A nanobody against a bacterial toxin-antitoxin translational repressor

The surface this nanobody covers consists of a strand near the target's N-terminus, the loop leading into it and the helices alongside, a mix of exposed backbone, hydrophobic side chains and charges. The target is the cytotoxic translational repressor of a bacterial toxin-antitoxin stability system.

Target sequence: MQSSRRVLFTQEFKRNIKNLAKKYRSIRADLTPYITQLENGELPGDQIPGIEQHVYKVRVPNQSAGKGKRGGFRMIYYLKLKEEIILLSMYSKTIKTDISIEEITQIIKNNS

Starting nanobody: QVQLVESGGGLVQTGDSLRLSCAASGRTFSIYTMGWFRQAPGKERELVAAIYRRSGSTYYADFAKGRFTISRDNAKNMLYLRMSSLKPEDTAVYYCAALVRNITPDDAGWYNYWGQGTQVTVSS

In silico complex, binder last:
């Protein structure tokens, strides 16, 4: 029996994708390889230090904008349970330089 | 690849019940999370209900809770939506859709395969 993680979206993440998709129509395609990795038990990207939860930031290419991983999107997620990943936030580096620990913590609190 | 064909739509009166069906062919139905979406004129396509591929757990939009029931029969490759207490606001084209990813099932943009839709019209 294949075991795969469930990948759940916060309301914040849903809003991020909806807004970004208006300008970057390939965004779901850009994310698909990373969601596949998460479903398969991998943890792409780097863990964010200083947060109680196991939170990761992964760099995602932005094919619509012709941007590679450095200049593309950032996806923030956390490993809530062994079988459950929560996607917290998504942003374009051209719009936002970085996300703060305080923002991440608030998103987790709003979706607990 | 899976092909999806909806049926059961039509013109009904406020308060009526209606059962929509979706026949799937081409691939084993059980590997997909399945959803019903609807689209009224001038509005975005929105989730009505979804049923997860393994657990059979269900997910309903707020407007559907208590009135609509999603179910699936994996042996027959059939998805159903029983709609009761229909209102004029439920008038829309209803779509059957299949989702490959094991993700939150309420965003139409993630769904991989779509039927052509069936019209439901609820008169006052």
């Amino acid at each position: 029996m294949q075991s795969s993680r469930r990948v759940l979206f916060t309301q914040e993440f849903k809003r991020n994708i909806k807004n970004l998709a208006k300008k970057y129509r390939s965004i779901r395609a850009d994310l698909t390889p990373y969601i596949t990795q998460l479903e398969n038990g991998e943890l792409p990207g780097d863990q964010i230090p200083g947060i109680e939860q196991h939170v990761y930031k992964v760099r995602v290419p932005n094919q619509s904008a012709g941007k590679g991983k450095r200049g593309g999107f950032r996806m923030i997620y956390y490993l809530k349970l062994k079988e459950e990943i929560i996607l917290l936030s998504m942003y374009s580096k051209t719009i936002k330089t970085d996300i703060s620990i305080e923002e991440i913590t608030q998103i987790i609190k709003n979706n607990s | 690849q899976v092909q999806l064909v909806e049926s059961g739509g039509g013109l009904v009166q406020t308060g009526d019940s209606l059962r929509l069906s979706c026949a799937a062919s081409g691939r084993t139905f059980s590997i997909y999370t399945m959803g019903w979406f609807r689209q009224a004129p001038g509005k975005e396509r929105e989730l009505v209900a979804a049923i997860y591929r393994r657990s059979g757990s269900t997910y309903y939009a707020d407007f559907a809770k208590g009135r609509f029931t999603i179910s699936r029969d994996n042996a027959k490759n059939m998805l159903y939506l029983r709609m009761s207490s229909l209102k004029p606001e439920d008038t829309a084209v209803y779509y059957c859709a299949a989702l490959v990813r094991n993700i939150t099932p309420d965003d139409a943009g993630w769904y991989n395969y779509w039927g052509q839709g069936t019209q439901v019209t609820v008169s006052s």

Residues are numbered sequentially along each chain, without an antibody numbering scheme. All structures and binding effects here are computed, not measured, and may be mistaken. Each mutant is made from and compared with the parent sequence, meaning the best design up to that point. Swaps are always in the binder, whose three variable loops are CDR1, CDR2 and CDR3.

1. What happens with phenylalanine in place of Tyr52 and glycine in place of Tyr59, both in CDR2? Predicted binding is far weaker. Tyr52 has no consistent contact with the target, whereas the phenylalanine lies against the target's Arg6. Tyr59 grazes the target's Lys14, and glycine gives that up. These small changes hardly explain the drop. The tyrosines may help support the binder's own loops, but their effects cannot be separated here.

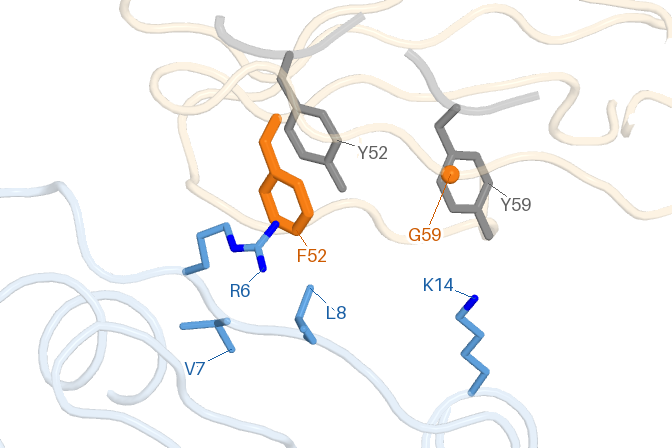
Phenylalanine in place of Tyr52 and glycine in place of Tyr59, with old side chains in gray, new ones in orange and the target's Arg6, Val7, Leu8 and Lys14 in blue. The close-ups each come from a single predicted structure, whose polar contacts are dashed; the text goes by what most predictions agree on, which may be fewer bonds.

2. How does the binder fare with alanine in place of Ser55 in CDR2 and glutamate in place of Thr104 in CDR3? It ranks far lower. Position 55 stays clear of the target either way. Thr104 pairs backbone to backbone with the target's Val7 and both hydrogen-bonds to the backbone of Phe9 and rests against that residue. Glutamate trades all this for a salt bridge to the target's Lys14, while the binder's Asn102 and Ile103 lose their contacts with Val7. The likely cost is a loosened hold on the strand, though neither swap is tested alone.

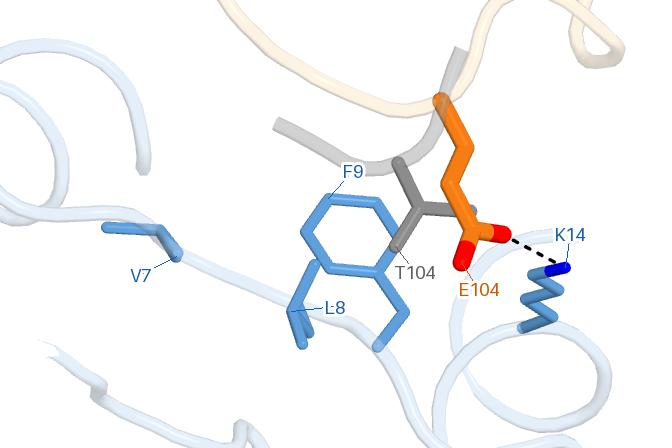
Glutamate in place of Thr104, with the target's Val7, Leu8, Phe9 and Lys14.

3. What about leucine in place of Ile103 together with alanine in place of Thr104, neighbours in CDR3? By the model, this mutant is much less likely to bind. Ile103 sits against the target's Val7 and Phe9, while leucine shifts to Phe9 and Ile35. Alanine still touches Phe9 but loses the threonine's hydrogen bonds to the strand, and the binder's Asn102 lets go of the target's Arg5, Arg6 and Val7. Keeping hydrophobic contact apparently does not make up for losing the backbone pairing.

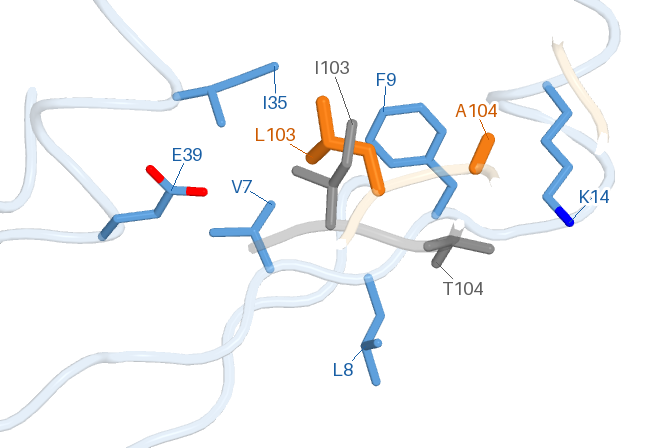
Leucine in place of Ile103 and alanine in place of Thr104, with the target's Val7, Phe9, Lys14, Ile35 and Glu39.

4. And leucine in place of Ile103 on its own? Predicted binding is again far weaker. The isoleucine's fit against the target's Val7 and Phe9 gives way to a complex that cannot be modelled reliably. The two side chains are the same size, but isoleucine branches next to the backbone, which favors an extended, strand-like shape and may be what this spot requires. This swap alone could account for the previous result.

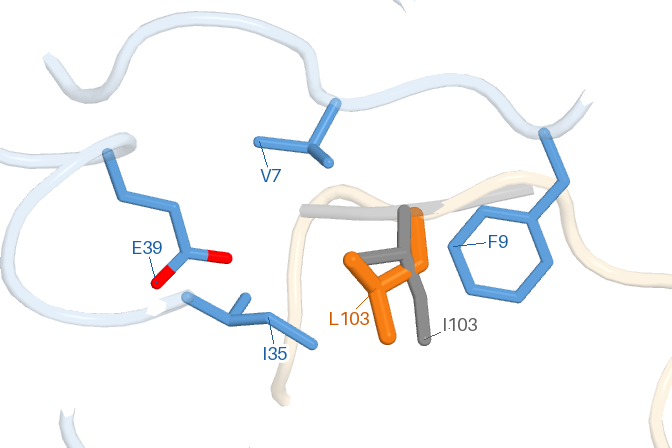
Leucine in place of Ile103, with the target's Val7, Phe9, Ile35 and Glu39.

5. What comes of phenylalanine in place of Tyr59 in CDR2 and serine in place of Gly109 in CDR3? The mutant ranks lower. Without its hydroxyl, the ring at 59 no longer brushes the target's Lys14. Serine makes fuller contact with the target's Arg28 than glycine does, but the binder's Ile103 slips off the target's Val7. The missing hydroxyl is a plausible cause, although either swap could be responsible.

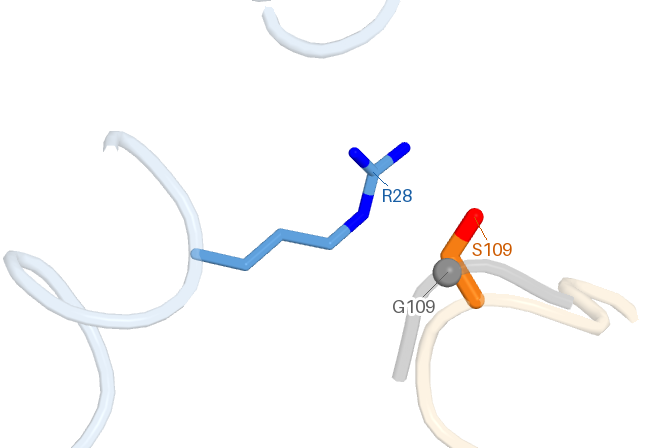
Serine in place of Gly109, with the target's Arg28.

6. Does asparagine in place of Arg53, in CDR2, make a difference? Predicted binding is about the same. The arginine only skims the target's Ser4, and the shorter asparagine makes no lasting contact, so there seems to be little to lose. The starting design remains the parent sequence.

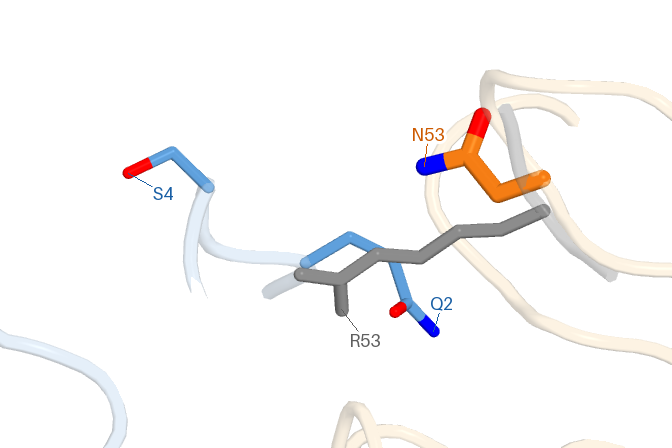
Asparagine in place of Arg53, with the target's Gln2 and Ser4.

7. What is the effect of alanine in place of Asn102 and tyrosine in place of Trp110, both in CDR3? The mutant is far less likely to bind, by the model, and its placement on the target is uncertain. In the parent sequence, Asn102 lies against the target's Arg6 and hydrogen-bonds with Arg5, Val7 and Glu39. Trp110 nestles among the target's Phe9, Arg28, Leu31 and Ile35. Alanine has no polar side chain and tyrosine offers a smaller ring, so either could undermine the interface.

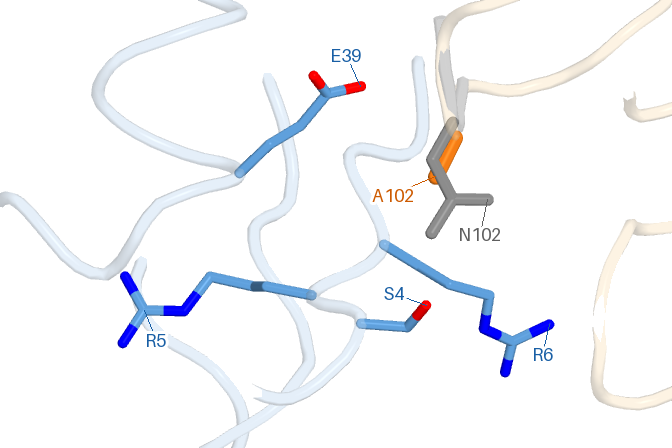
Alanine in place of Asn102, with the target's Ser4, Arg5, Arg6 and Glu39.

8. How does aspartate in place of Ser55, in CDR2, turn out? Predicted binding is stronger. The serine has no regular partner, but aspartate forms a salt bridge with the target's Arg6, and the binder's Arg53 and Asn102 gain hydrogen bonds to the target's Ser4. A negative charge here probably secures CDR2 beside the start of the strand. This mutant becomes the parent sequence.

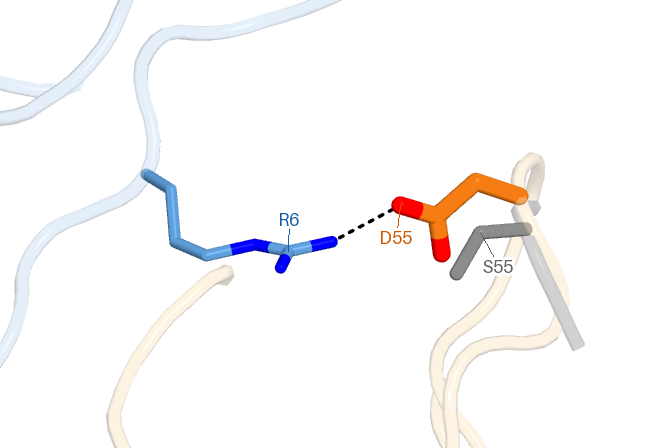
Aspartate in place of Ser55, with the target's Arg6.

9. What does glutamate in place of Gly109, in CDR3, do? The ranking is essentially unchanged. Glycine just reaches the target's Arg28, and glutamate lies against it without forming a salt bridge. The binder's Asp107 already pairs with that arginine, which may leave little for another acid to add. The swap is not kept.

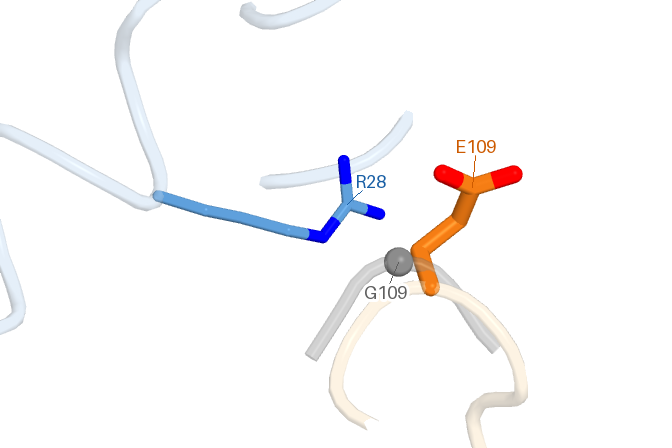
Glutamate in place of Gly109, with the target's Arg28.

10. Where does lysine in place of Tyr52, in CDR2, leave the design? It ranks far lower. In the current parent sequence the tyrosine rests on the target's Arg6, while with lysine no dependable binding arrangement emerges. Removing the ring and putting a positive charge near that arginine could both be costly.

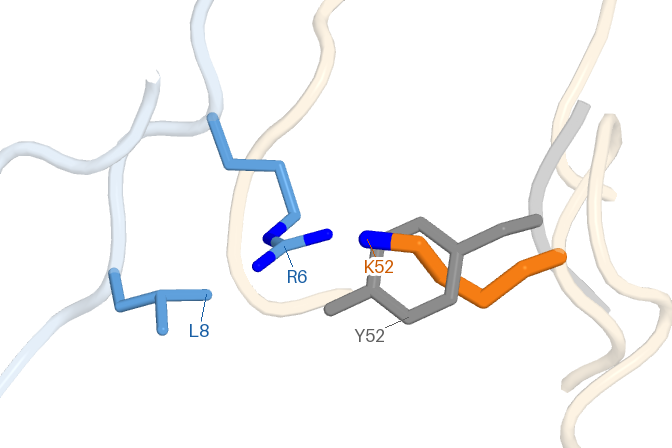
Lysine in place of Tyr52, with the target's Arg6 and Leu8.

11. What follows from glutamine in place of Asp55 in CDR2 and valine in place of Thr104 in CDR3? Predicted binding is much weaker, and the modelled complex is unreliable. Neutral glutamine cannot make the aspartate's salt bridge to the target's Arg6. Valine has threonine's shape but lacks the hydroxyl that can hydrogen-bond to the backbone of the target's Phe9. Every replacement of Thr104 so far accompanies a large drop, but always with a second swap, so its importance is inferred.

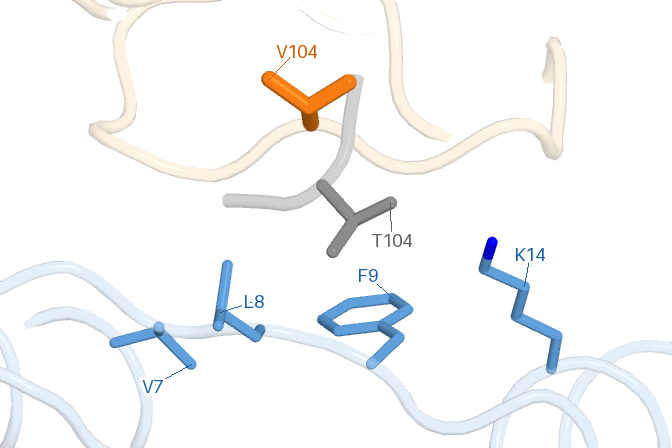
Valine in place of Thr104, with the target's Val7, Leu8, Phe9 and Lys14.

12. How about glycine in place of Asn102, in CDR3? By the model, the mutant is far less likely to bind. The asparagine hydrogen-bonds with the target's Ser4, Val7 and Glu39 and lies against Arg6 and Glu39, whereas the glycine version has no convincing position on the target. Glycine keeps the backbone groups but adds flexibility and removes the side chain. Together with the alanine mutant, this suggests that a polar side chain helps hold the loop against the strand.

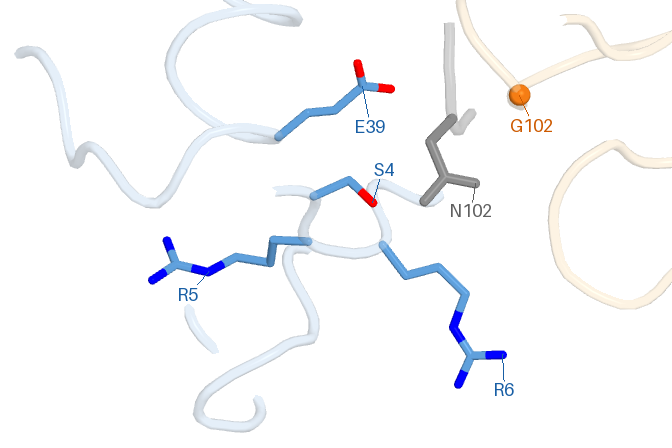
Glycine in place of Asn102, with the target's Ser4, Arg5, Arg6 and Glu39.

13. What results from lysine in place of Val100 and tyrosine in place of Gly109, both in CDR3? This mutant ranks higher and becomes the parent sequence. Neither residue at 100 keeps contact with the target. Tyrosine lies against the target's Arg28, which glycine scarcely meets. The binder's Asp107 also closes in on Arg28 and its Trp110 gains a hydrogen bond to the target's Thr32, although hydrogen bonds to the target's Ser4 are lost. Serine and glutamate at 109 touch Arg28 in mutants that gain nothing, so the broad aromatic ring may matter, but an indirect contribution from the lysine is possible.

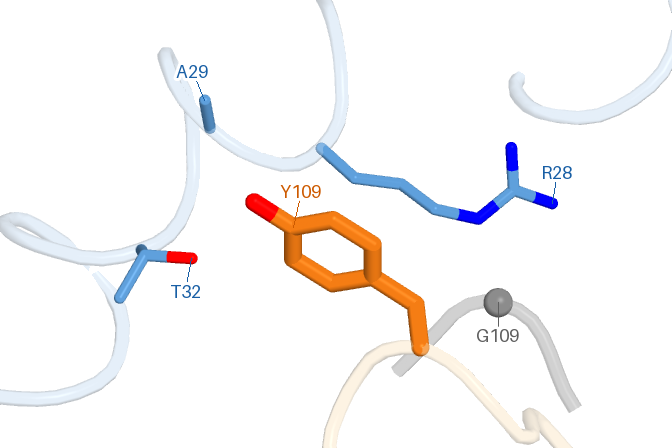
Tyrosine in place of Gly109, with the target's Arg28, Ala29 and Thr32.

14. What changes with serine in place of Asp107, in CDR3? Predicted binding becomes far weaker. The aspartate sits against the target's Arg28 in a salt bridge, and the small, neutral serine loses touch with the target. The binder's Tyr59 and Trp110 also lose hydrogen bonds to the target's Lys14 and Thr32. New contacts elsewhere, including a salt bridge from framework Glu44 to the target's Lys18, do not compensate. The charge pair at Arg28 appears to anchor this side of the interface.

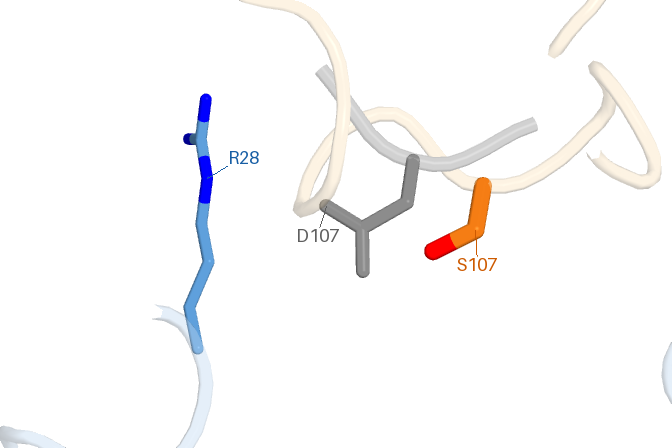
Serine in place of Asp107, with the target's Arg28.

15. How do phenylalanine in place of Ile31 in CDR1 and aspartate in place of Asn102 in CDR3 work out? The mutant is more likely to bind, by the model. Phenylalanine lightly touches the target's Met1, where isoleucine has no partner. Aspartate keeps the backbone hydrogen bonds to the target's Val7 and Glu39, and exchanges contacts with Ser4 and Arg6 for hydrogen bonds to Ser3. The binder's Arg54 now engages the target's Gln2, Ser3 and Ser4. A better hold on this N-terminal loop may outweigh having the aspartate near the like-charged Glu39, though neither swap is isolated. Both pass into the parent sequence.

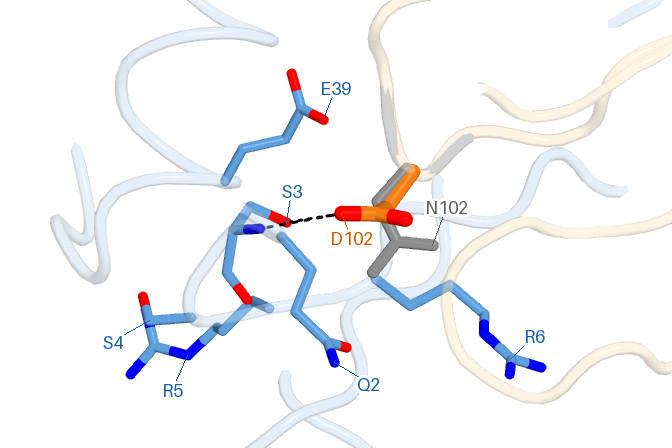
Aspartate in place of Asn102, with the target's Gln2, Ser3, Ser4, Arg6 and Glu39.

16. What happens with valine in place of Phe31 in CDR1 and tryptophan in place of Asp106 in CDR3? The two designs rank about level, and the parent sequence stays. Valine loses the faint contact with the target's Met1. Tryptophan gives up the aspartate's salt bridge to the target's Lys14 but spreads over Phe9, Lys14, Ile17 and Lys18. Meanwhile the binder's Arg54 releases the target's Gln2, Ser3 and Ser4. Added packing may offset the lost polar contacts, so the Lys14 salt bridge looks replaceable.

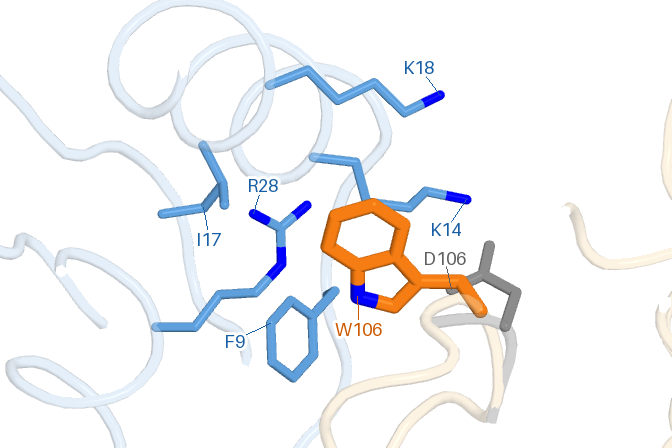
Tryptophan in place of Asp106, with the target's Phe9, Lys14, Ile17, Lys18 and Arg28.

17. What about glycine in place of Arg101 and phenylalanine in place of Tyr109, both in CDR3? The mutant ranks much lower, with no trustworthy model of its complex. Arg101 hydrogen-bonds to the target's Thr36 and forms a salt bridge with Glu39, neither of which glycine can reproduce. Tyr109 by now covers the target's Arg28 and Ala29 and hydrogen-bonds to the backbone of Ala29, and phenylalanine keeps the ring without the hydroxyl. Removing the arginine is the bigger chemical change, but either swap may contribute.

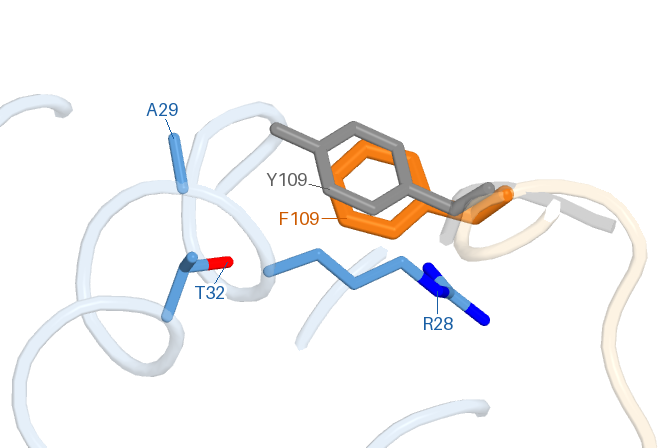
Phenylalanine in place of Tyr109, laid onto the parent sequence's pose, with the target's Arg28, Ala29 and Thr32.

18. And valine in place of Arg101, in CDR3, as the only swap? Predicted binding is far weaker. Valine touches the target's Ile35 but loses the arginine's links to Thr36 and Glu39. The binder's Arg53 takes up a salt bridge with Glu39, while its Arg54 withdraws from the target's Gln2, Ser4 and Arg6. Position 101 seems to need a long, positively charged side chain, which would also explain the glycine mutant.

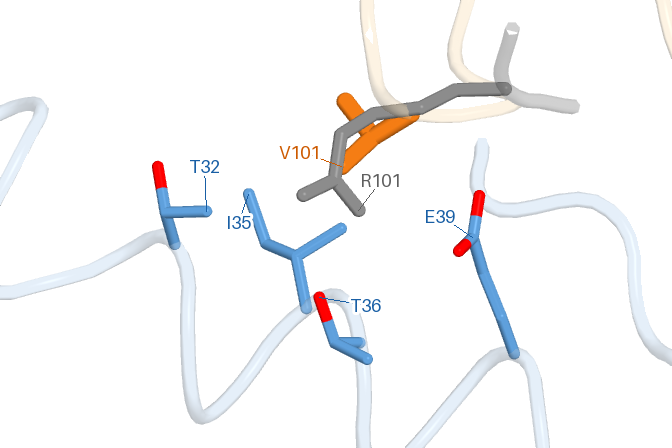
Valine in place of Arg101, with the target's Thr32, Ile35, Thr36 and Glu39.

19. How does the design respond to leucine in place of Arg53, in CDR2? It is less likely to bind, by the model. The arginine brushes the target's Met1, Gln2 and Ser3, and leucine stays clear. The binder's Asp102 trades its hydrogen bonds to the target's Ser3 for a salt bridge with Arg6, and its Arg54 leaves the target's Gln2. Since asparagine is tolerated in the starting design, polarity may matter more than charge here, or the position may count for more now that the N-terminal loop is engaged.

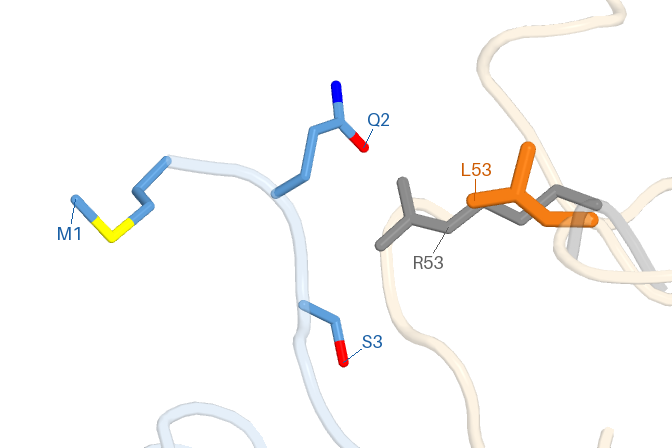
Leucine in place of Arg53, with the target's Met1, Gln2 and Ser3.

The best design overall is mutant 15, which carries Phe31, Asp55, Lys100, Asp102 and Tyr109. It ranks far higher than the starting nanobody, and its interface is predicted with confidence.

Final sequence: QVQLVESGGGLVQTGDSLRLSCAASGRTFSFYTMGWFRQAPGKERELVAAIYRRDGSTYYADFAKGRFTISRDNAKNMLYLRMSSLKPEDTAVYYCAALKRDITPDDAYWYNYWGQGTQVTVSS

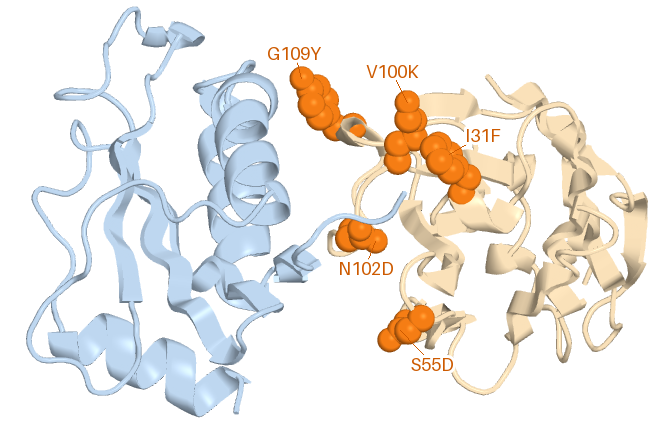
The whole final complex, with the target in pale blue, the binder in pale orange and the side chains that differ from the start as orange spheres.

What does this target want from a binder? The predictions favor a CDR3 that pairs with the target's strand at Val7 and Phe9, using a short polar side chain at 102, isoleucine at 103 and probably threonine at 104. Around it they favor matched charges: the binder's Arg101 with the target's Glu39, Asp107 with Arg28, and Asp55 with Arg6. Aromatic rings appear to suit the helical face, with the binder's Trp110 against the target's Phe9, Arg28 and Ile35 and its Tyr109 over Arg28 and Ala29, though neither ring's contribution is isolated. In CDR2, the favored design keeps Tyr52 and Tyr59, a polar residue at 53, and Arg54 reaching the target's N-terminal loop and Glu83. Position 106 seems open to an acid or a large ring.

The predictions argue against small neutral residues at 101 or 107, glycine at 102, leucine at 103 or 53, and lysine at 52. They also disfavor gaining a new contact at the expense of the backbone pairing with the target's strand.